Nanobody designs against a bacterial DUF4911 domain-containing protein

The starting design was a 121-residue nanobody (VHH), modelled against two helical stretches of a bacterial DUF4911 domain-containing protein and the loops beside them. Every structure and outcome here was computed, and no binding was measured. Residues are numbered sequentially along each chain, with no antibody numbering scheme.

Target sequence: MEKTKRFIMSREGIGFFKAILESYEEVALLTVLDGKRGDIQVIFPVCFEETVDGIIADMARFGIAFQEVADV

Starting binder: QVQLVESGGGLVQAGGSLRLSCAASGRLSDNYVVGWFRQAPGKEREFVAVVNLRSGRTDYAHSVKGRFTISRDNAKNTVYLQMNSLKPEDTAVYYCAVLDRRSGNGYFDYWGQGTQVTVSS

In silico complex, binder last:
Amino acid sequence: MEKTKRFIMSREGIGFFKAILESYEEVALLTVLDGKRGDIQVIFPVCFEETVDGIIADMARFGIAFQEVADV
Amino acid sequence: QVQLVESGGGLVQAGGSLRLSCAASGRLSDNYVVGWFRQAPGKEREFVAVVNLRSGRTDYAHSVKGRFTISRDNAKNTVYLQMNSLKPEDTAVYYCAVLDRRSGNGYFDYWGQGTQVTVSS
């Protein structure tokens, strides 16, 4: 039903992601787990996964630093 | 579908300022996220600035934060990029782009043709 992805993401990446997620308000939640490390979690419905993946692909395309990390 | 035209590029000395404009052919919907991107010769296109037109949230690349400001004028269907304290490394073709959340794909799908900015030392 819902999925979670976790990232280590630059400050500019977090802001970029938030700016886009607000266009999809009430669908996905971005939580900052540790701001100094850029440790974030995104929670979203399964049907929104392609949109989340699209945002991430654009971040990679435009040189915004991030790394997806395993949930521990 | 939206068409975008950038303007305001040119040659400027280091330390100078330019204001770029991104004019939309259609309505500048509050469903849009508008971004500025740039591409220097031999490099990949990189993120510069973004604004969510509903919330007003902005974000900037680290390299331009504090020097560049993205803003908008809905009366003219135009988004601006004010570039201050320009450096030679800011030399690039600057593109504006739109993400329309109604597409659902998460991509910036609509792109302008670009405007050249050249900063001389």

The binder's CDR2 lay along the first helix. N52 hydrogen-bonded to the target's A19 and S23, R54 and R57 formed salt bridges with its E25 and E22, and D59 rested against its E12, G15 and F16. CDR3 reached the second helix, with Y107 over the target's G54 and D58, and F108 against F16 of the first. The binder's V33 and L99 covered the target's I20, while framework residues F37, F47 and W111 met its F62.

Each candidate carried one edit to the binder and was compared with the reference, meaning the best design up to that point.

Candidate 1. The R54K form of the binder was predicted to grip the target about as tightly as the starting design. In CDR2, R54 had made a salt bridge with the target's E25, a loop residue. Lysine kept the positive charge but settled into no lasting contact, which suggested that the bridge contributed little. The starting design remained the reference.

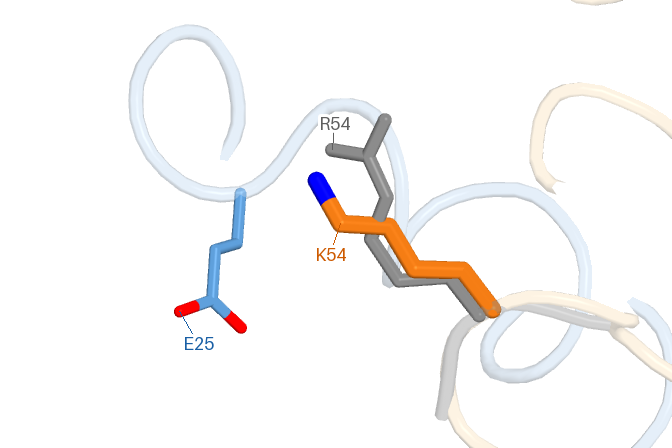
R54K beside the target's E25, with the old side chain in gray, the new one in orange and target residues in blue. Dashes in these pictures mark polar contacts in a single prediction; the discussion ignores those that don't recur across predictions.

Candidate 2. There was reason to expect that Y107L made binding to the target stronger. The CDR3 tyrosine had lain against the target's G54 and D58, whereas leucine touched only G54. Elsewhere, the binder's G106 gained a backbone-to-backbone hydrogen bond with the target's I55, and framework R45 came against the target's F62. Glycine leaves a shallow patch on a helix, and a smaller nonpolar side chain there may have let CDR3 settle closer. This candidate became the reference.

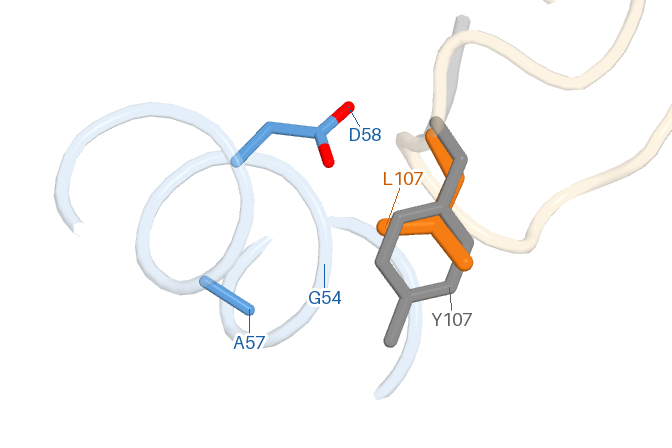
Y107L with the target's G54, A57 and D58.

Candidate 3. It seemed from the prediction that D59M left affinity for the target lower. D59, in CDR2, had touched the target's E12, G15 and F16 and hydrogen-bonded to the F16 backbone. Methionine kept E12 and G15 but lost F16, and the binder's R45 left the target's F62. A long nonpolar side chain may have been a poor fit beside the charged E12, though the contacts did not establish the cause. The edit was dropped.

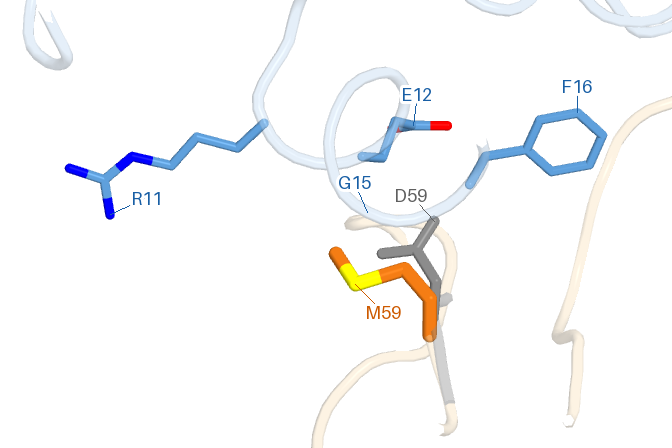
D59M with the target's R11, E12, G15 and F16.

Candidate 4. N31S left predicted affinity for the target as it was. Neither asparagine nor serine at this CDR1 position held a consistent contact with the target, so exchanging one small polar residue for another had little to disturb. The reference kept N31.

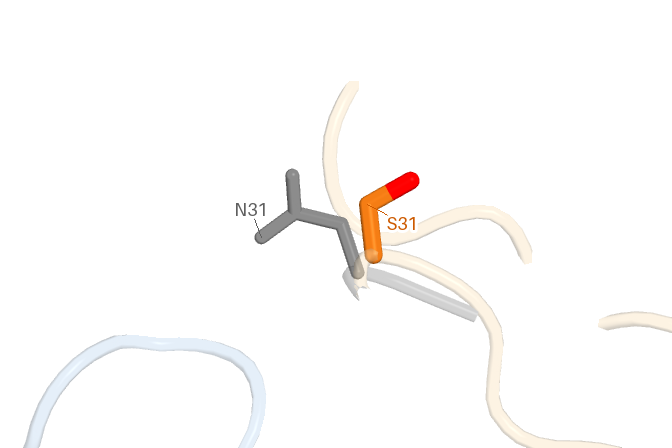
N31S, with no target residue near enough to be drawn.

Candidate 5. For D59G, the computed call was no real difference. Glycine gave up the aspartate's contacts with the target's E12 and F16, including the hydrogen bond, and only grazed G15. The binder's R45 again left the target's F62. Since these losses were tolerated here, they were unlikely to explain the methionine result, and an ill-suited side chain appeared to cost more than having none. D59 was retained.

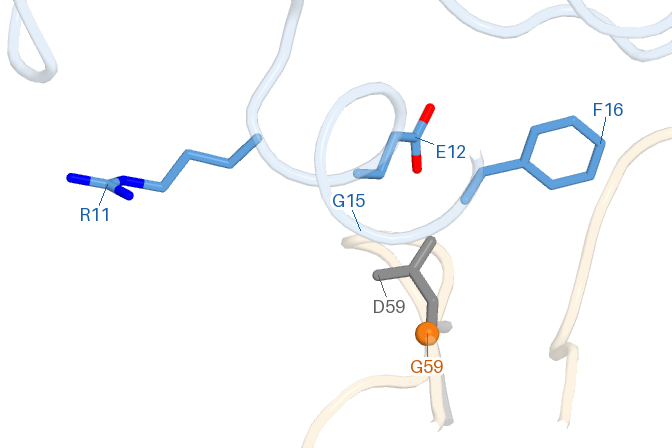
D59G with the target's R11, E12, G15 and F16.

Candidate 6. The R101M form was modelled as holding the target about as tightly as the reference. In the reference, this CDR3 arginine hydrogen-bonded to the backbone of the target's E22, lay against Y24, and bonded to Y24 through its own backbone. Methionine kept both Y24 interactions and touched S23, while the E22 bond and the contact of the binder's R45 with F62 disappeared. The arginine's charged tip thus seemed dispensable. The edit was not carried forward.

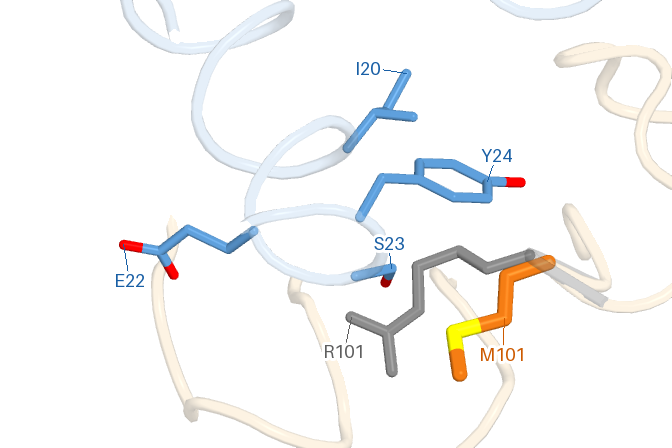
R101M with the target's I20, E22, S23 and Y24.

Candidate 7. F108S was expected to make binding to the target much weaker. The CDR3 phenylalanine had rested against the target's F16, with its backbone hydrogen-bonded to D58. Serine did neither and touched F62 instead, and the whole binder shifted. Its V50, L99 and R101 picked up the target's A19, F16 and G54, respectively, while its R45, F47 and D59 lost F62, I64 and E12. The ring probably filled a hydrophobic space between the helices that a small polar residue could not. The reference kept F108.

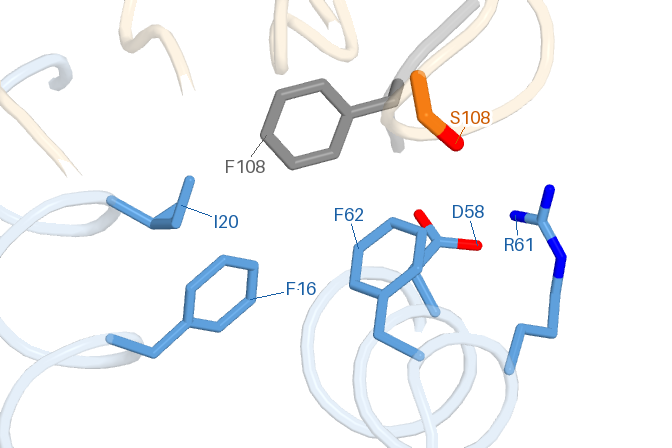
F108S with the target's F16, I20, D58, R61 and F62.

Candidate 8. N52F appeared to leave predicted affinity lower. In the reference, this CDR2 asparagine hydrogen-bonded to the backbone of the target's A19 and E22. Phenylalanine replaced those bonds with nonpolar contact against A19, I20 and S23. The binder's F108 gained contacts with the target's R61 and F62, but V33 lost I20, R45 lost F62, and F47 lost its backbone bond to F62. The bulky ring, unable to bond to the helix backbone, seemed to have disturbed the fit well beyond its own site. It was rejected.

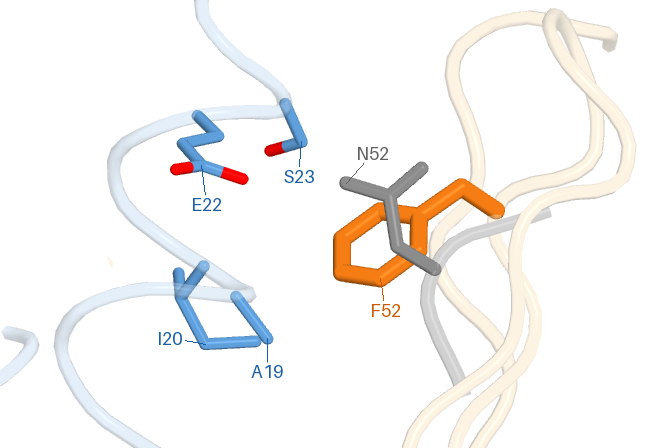
N52F with the target's A19, I20, E22 and S23.

Candidate 9. R57Y left modelled affinity essentially unchanged. R57, in CDR2, had stretched across the target's K18, A19 and E22 and formed a salt bridge with E22. Tyrosine covered the same residues plus G15, and the binder's V50 gained contact with A19. Either the extra coverage offset the lost bridge, or the bridge was worth little with the positive K18 so near. R57 stayed in the reference.

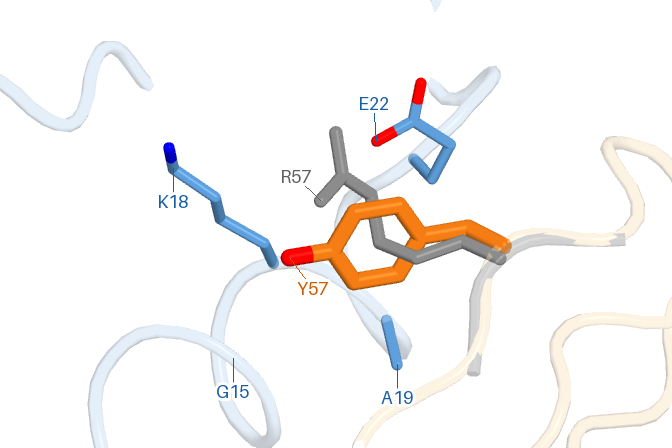
R57Y with the target's G15, K18, A19 and E22.

Candidate 10. The predicted call on R57L was also a tie. Leucine touched the target's A19 and E22 but gave up K18 and the salt bridge, and the binder's S55 lost its hydrogen bond to E22. With less coverage and still no clear penalty, the simpler reading was that position 57 accepted varied side chains and needed no charge. The reference was unchanged.

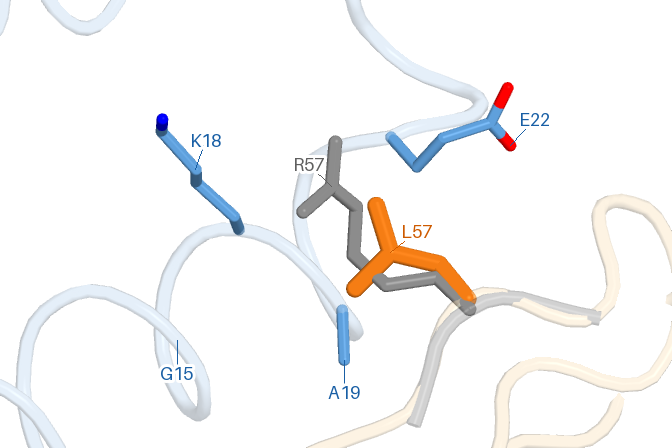
R57L with the target's G15, K18, A19 and E22.

Candidate 11. The D59E form was predicted to bind about as tightly as the reference. Glutamate, one carbon longer than aspartate, touched the target's E12 and G15 but lost the contact and hydrogen bond with F16. Methionine had touched the same residues and fared worse, so length alone did not explain that penalty, and its nonpolar character may have mattered. The edit was not kept.

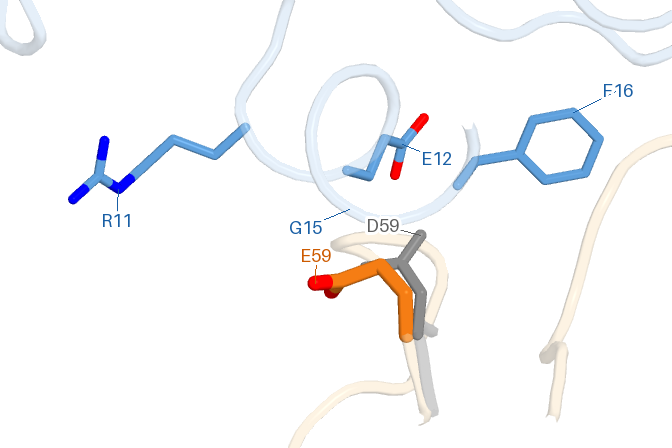
D59E with the target's R11, E12, G15 and F16.

Candidate 12. There were grounds to expect weaker binding from N105F. This CDR3 asparagine had only brushed the target's E50, T51 and G54, on the second helix. Phenylalanine lay against E50 alone. An acidic side chain is a poor partner for a hydrophobic ring, which may have accounted for the decline, although the contacts said little more. The reference kept N105.

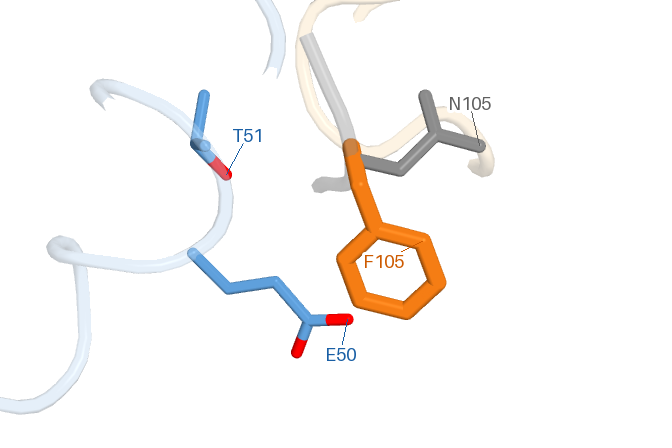
N105F with the target's E50 and T51.

Candidate 13. R54S seemed to leave computed affinity where it was. In the current reference, R54 lay against the target's S23 and had no salt bridge with E25. Serine made no persistent contact. Together with the lysine result, this suggested that the binder depended little on this CDR2 side chain. The edit was set aside.

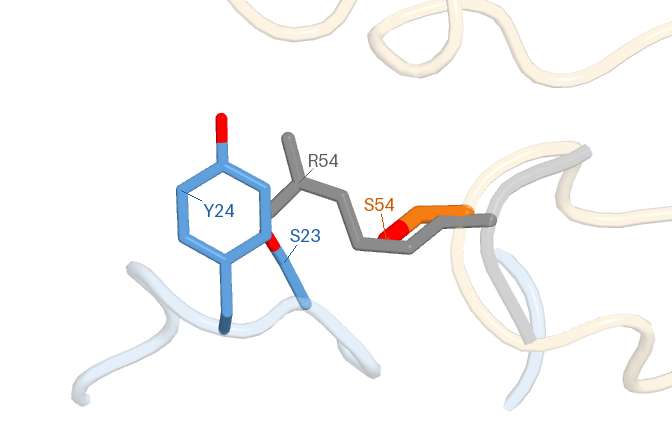
R54S with the target's S23 and Y24.

Candidate 14. Y32D improved predicted affinity for the target. The CDR1 tyrosine had made no regular contact, and aspartate only skimmed the target's S23. The clearer changes were nearby: the binder's N31 gained a backbone hydrogen bond to S23, and R54 regained its salt bridge with E25. The benefit was therefore probably indirect, perhaps from CDR1 sitting differently without the large ring. The contacts did not show whether the new negative charge mattered. This candidate, carrying Y107L/Y32D, became the reference.

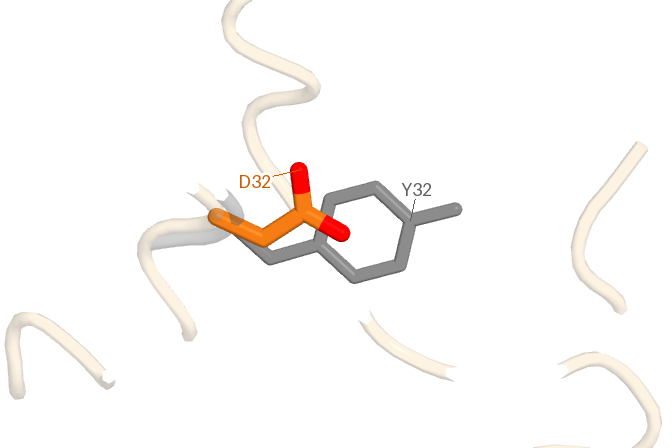
Y32D, with no target residue within drawing range.

Candidate 15. For F108I, the computed call was far worse. Where phenylalanine had met the target's F16 and made a backbone hydrogen bond to D58, the isoleucine design could not be placed on the target with confidence, so its contacts could not be read. Hydrophobicity alone appeared insufficient, perhaps because a branched side chain could not stand in for a broad, flat ring. The edit was discarded.

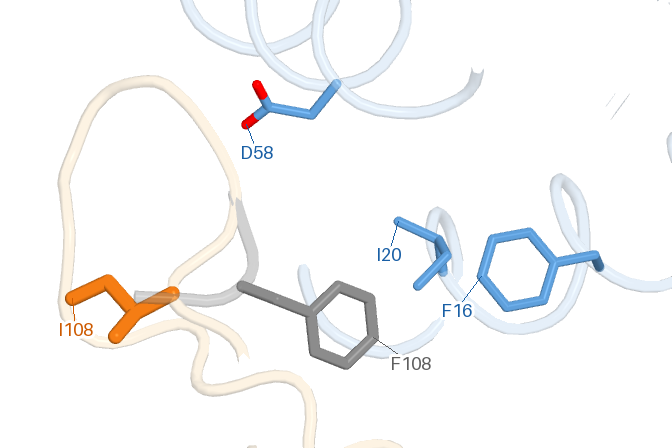
F108I with the target's F16, I20 and D58.

Candidate 16. The G104R form was expected to hold the target just about as firmly as the reference. G104, in CDR3, had hydrogen-bonded through its backbone to the target's T51. Arginine kept that bond and added one between the two backbones, but formed no salt bridge with the nearby E50. The position seemed to work through its main chain, with room for a large side chain. G104 was retained.

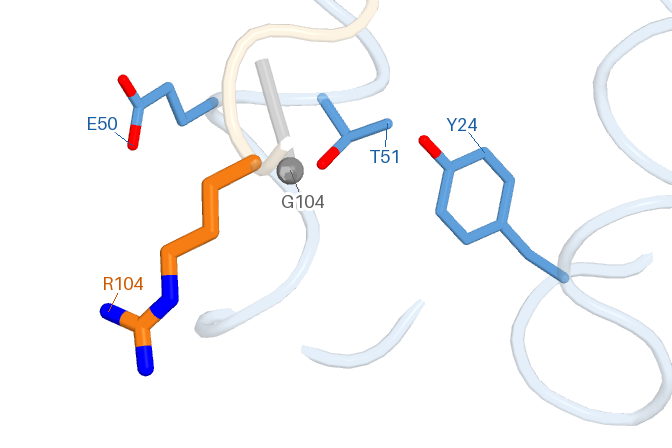
G104R with the target's Y24, E50 and T51.

Candidate 17. The prediction was that R101N made binding neither stronger nor weaker. In this reference, R101 touched the target's S23 and Y24, hydrogen-bonded to the S23 backbone, and bonded to Y24 through its own backbone. Asparagine kept all but the last of these. As with methionine, contact with S23 and Y24 appeared to be enough without a positive charge. The reference did not change.

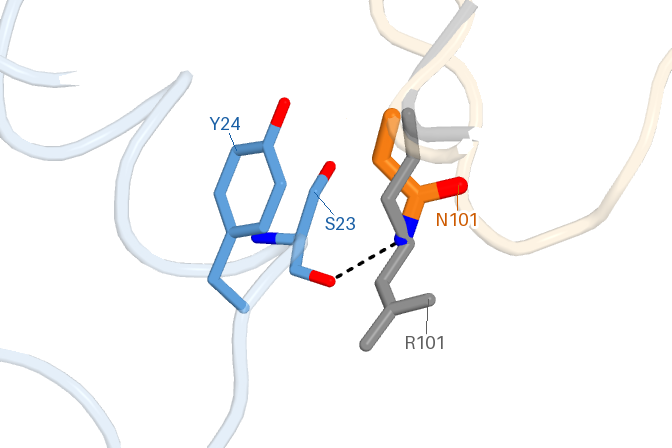
R101N with the target's S23 and Y24.

Candidate 18. N31K appeared to leave modelled affinity at about the same level. Lysine preserved the backbone hydrogen bond that N31 now made to the target's S23 and added a salt bridge with E25. Charge pairs at the edge of an interface often gain little because water competes for both partners, which would also fit the results at position 54. The edit was not adopted.

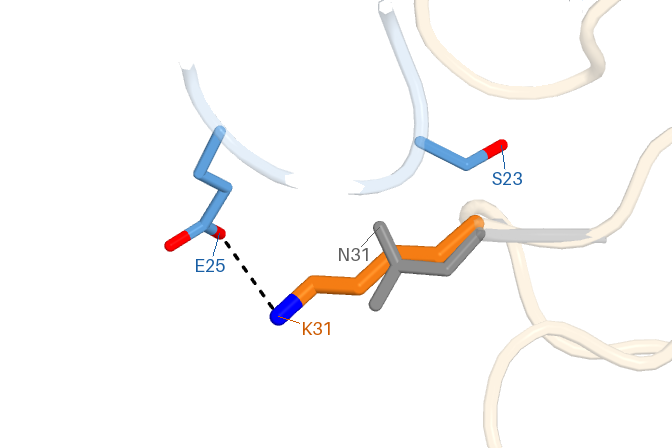
N31K with the target's S23 and E25.

Candidate 19. F108H greatly weakened predicted affinity for the target. The model found no reliable placement for this binder, leaving nothing to compare with the phenylalanine's contacts at the target's F16 and D58. Histidine is aromatic but smaller and more polar. Taken with serine and isoleucine, it suggested that the site needed size, flatness and hydrophobicity together. F108 stayed.

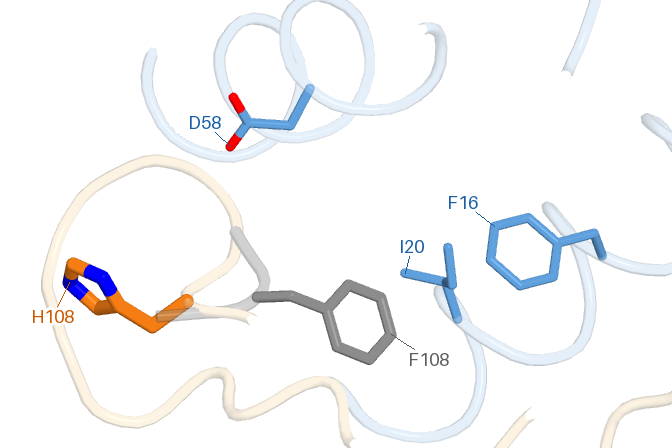
F108H with the target's F16, I20 and D58.

The best design overall was candidate 14, carrying Y32D/Y107L. It was predicted to bind far better than the starting design, and its interface was modelled with confidence.

Final binder: QVQLVESGGGLVQAGGSLRLSCAASGRLSDNDVVGWFRQAPGKEREFVAVVNLRSGRTDYAHSVKGRFTISRDNAKNTVYLQMNSLKPEDTAVYYCAVLDRRSGNGLFDYWGQGTQVTVSS

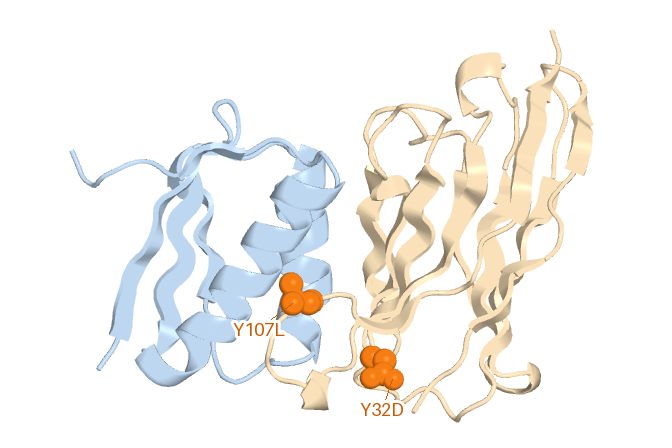
The whole final complex, with the target in pale blue, the binder in pale orange and the side chains that differ from the start as orange spheres.

The predictions favored a binder that covered the target's hydrophobic F16, I20 and F62. Phenylalanine at binder position 108, against F16, was the clearest requirement, since serine, isoleucine and histidine all fared far worse. The binder's V33 and L99 covered I20, and its F37, R45, F47 and W111 met F62, although none of these was edited.

Around that core, the predictions favored a small hydrogen-bonding residue at binder position 52, asparagine, against the first helix. They preferred leucine to tyrosine at 107, over the target's G54, and aspartate to tyrosine at 32. Both edits coincided with new hydrogen bonds from the neighboring backbone, to the target's I55 and S23, respectively.

Binder positions 31, 54, 57, 101 and 104 tolerated the substitutions tried, and gaining or losing salt bridges to the target's E22 and E25 made no clear predicted difference. Position 59 accepted either acidic residue or glycine. The changes to avoid, by these predictions, were phenylalanine at 52 or 105, methionine at 59 and, above all, loss of the phenylalanine at 108.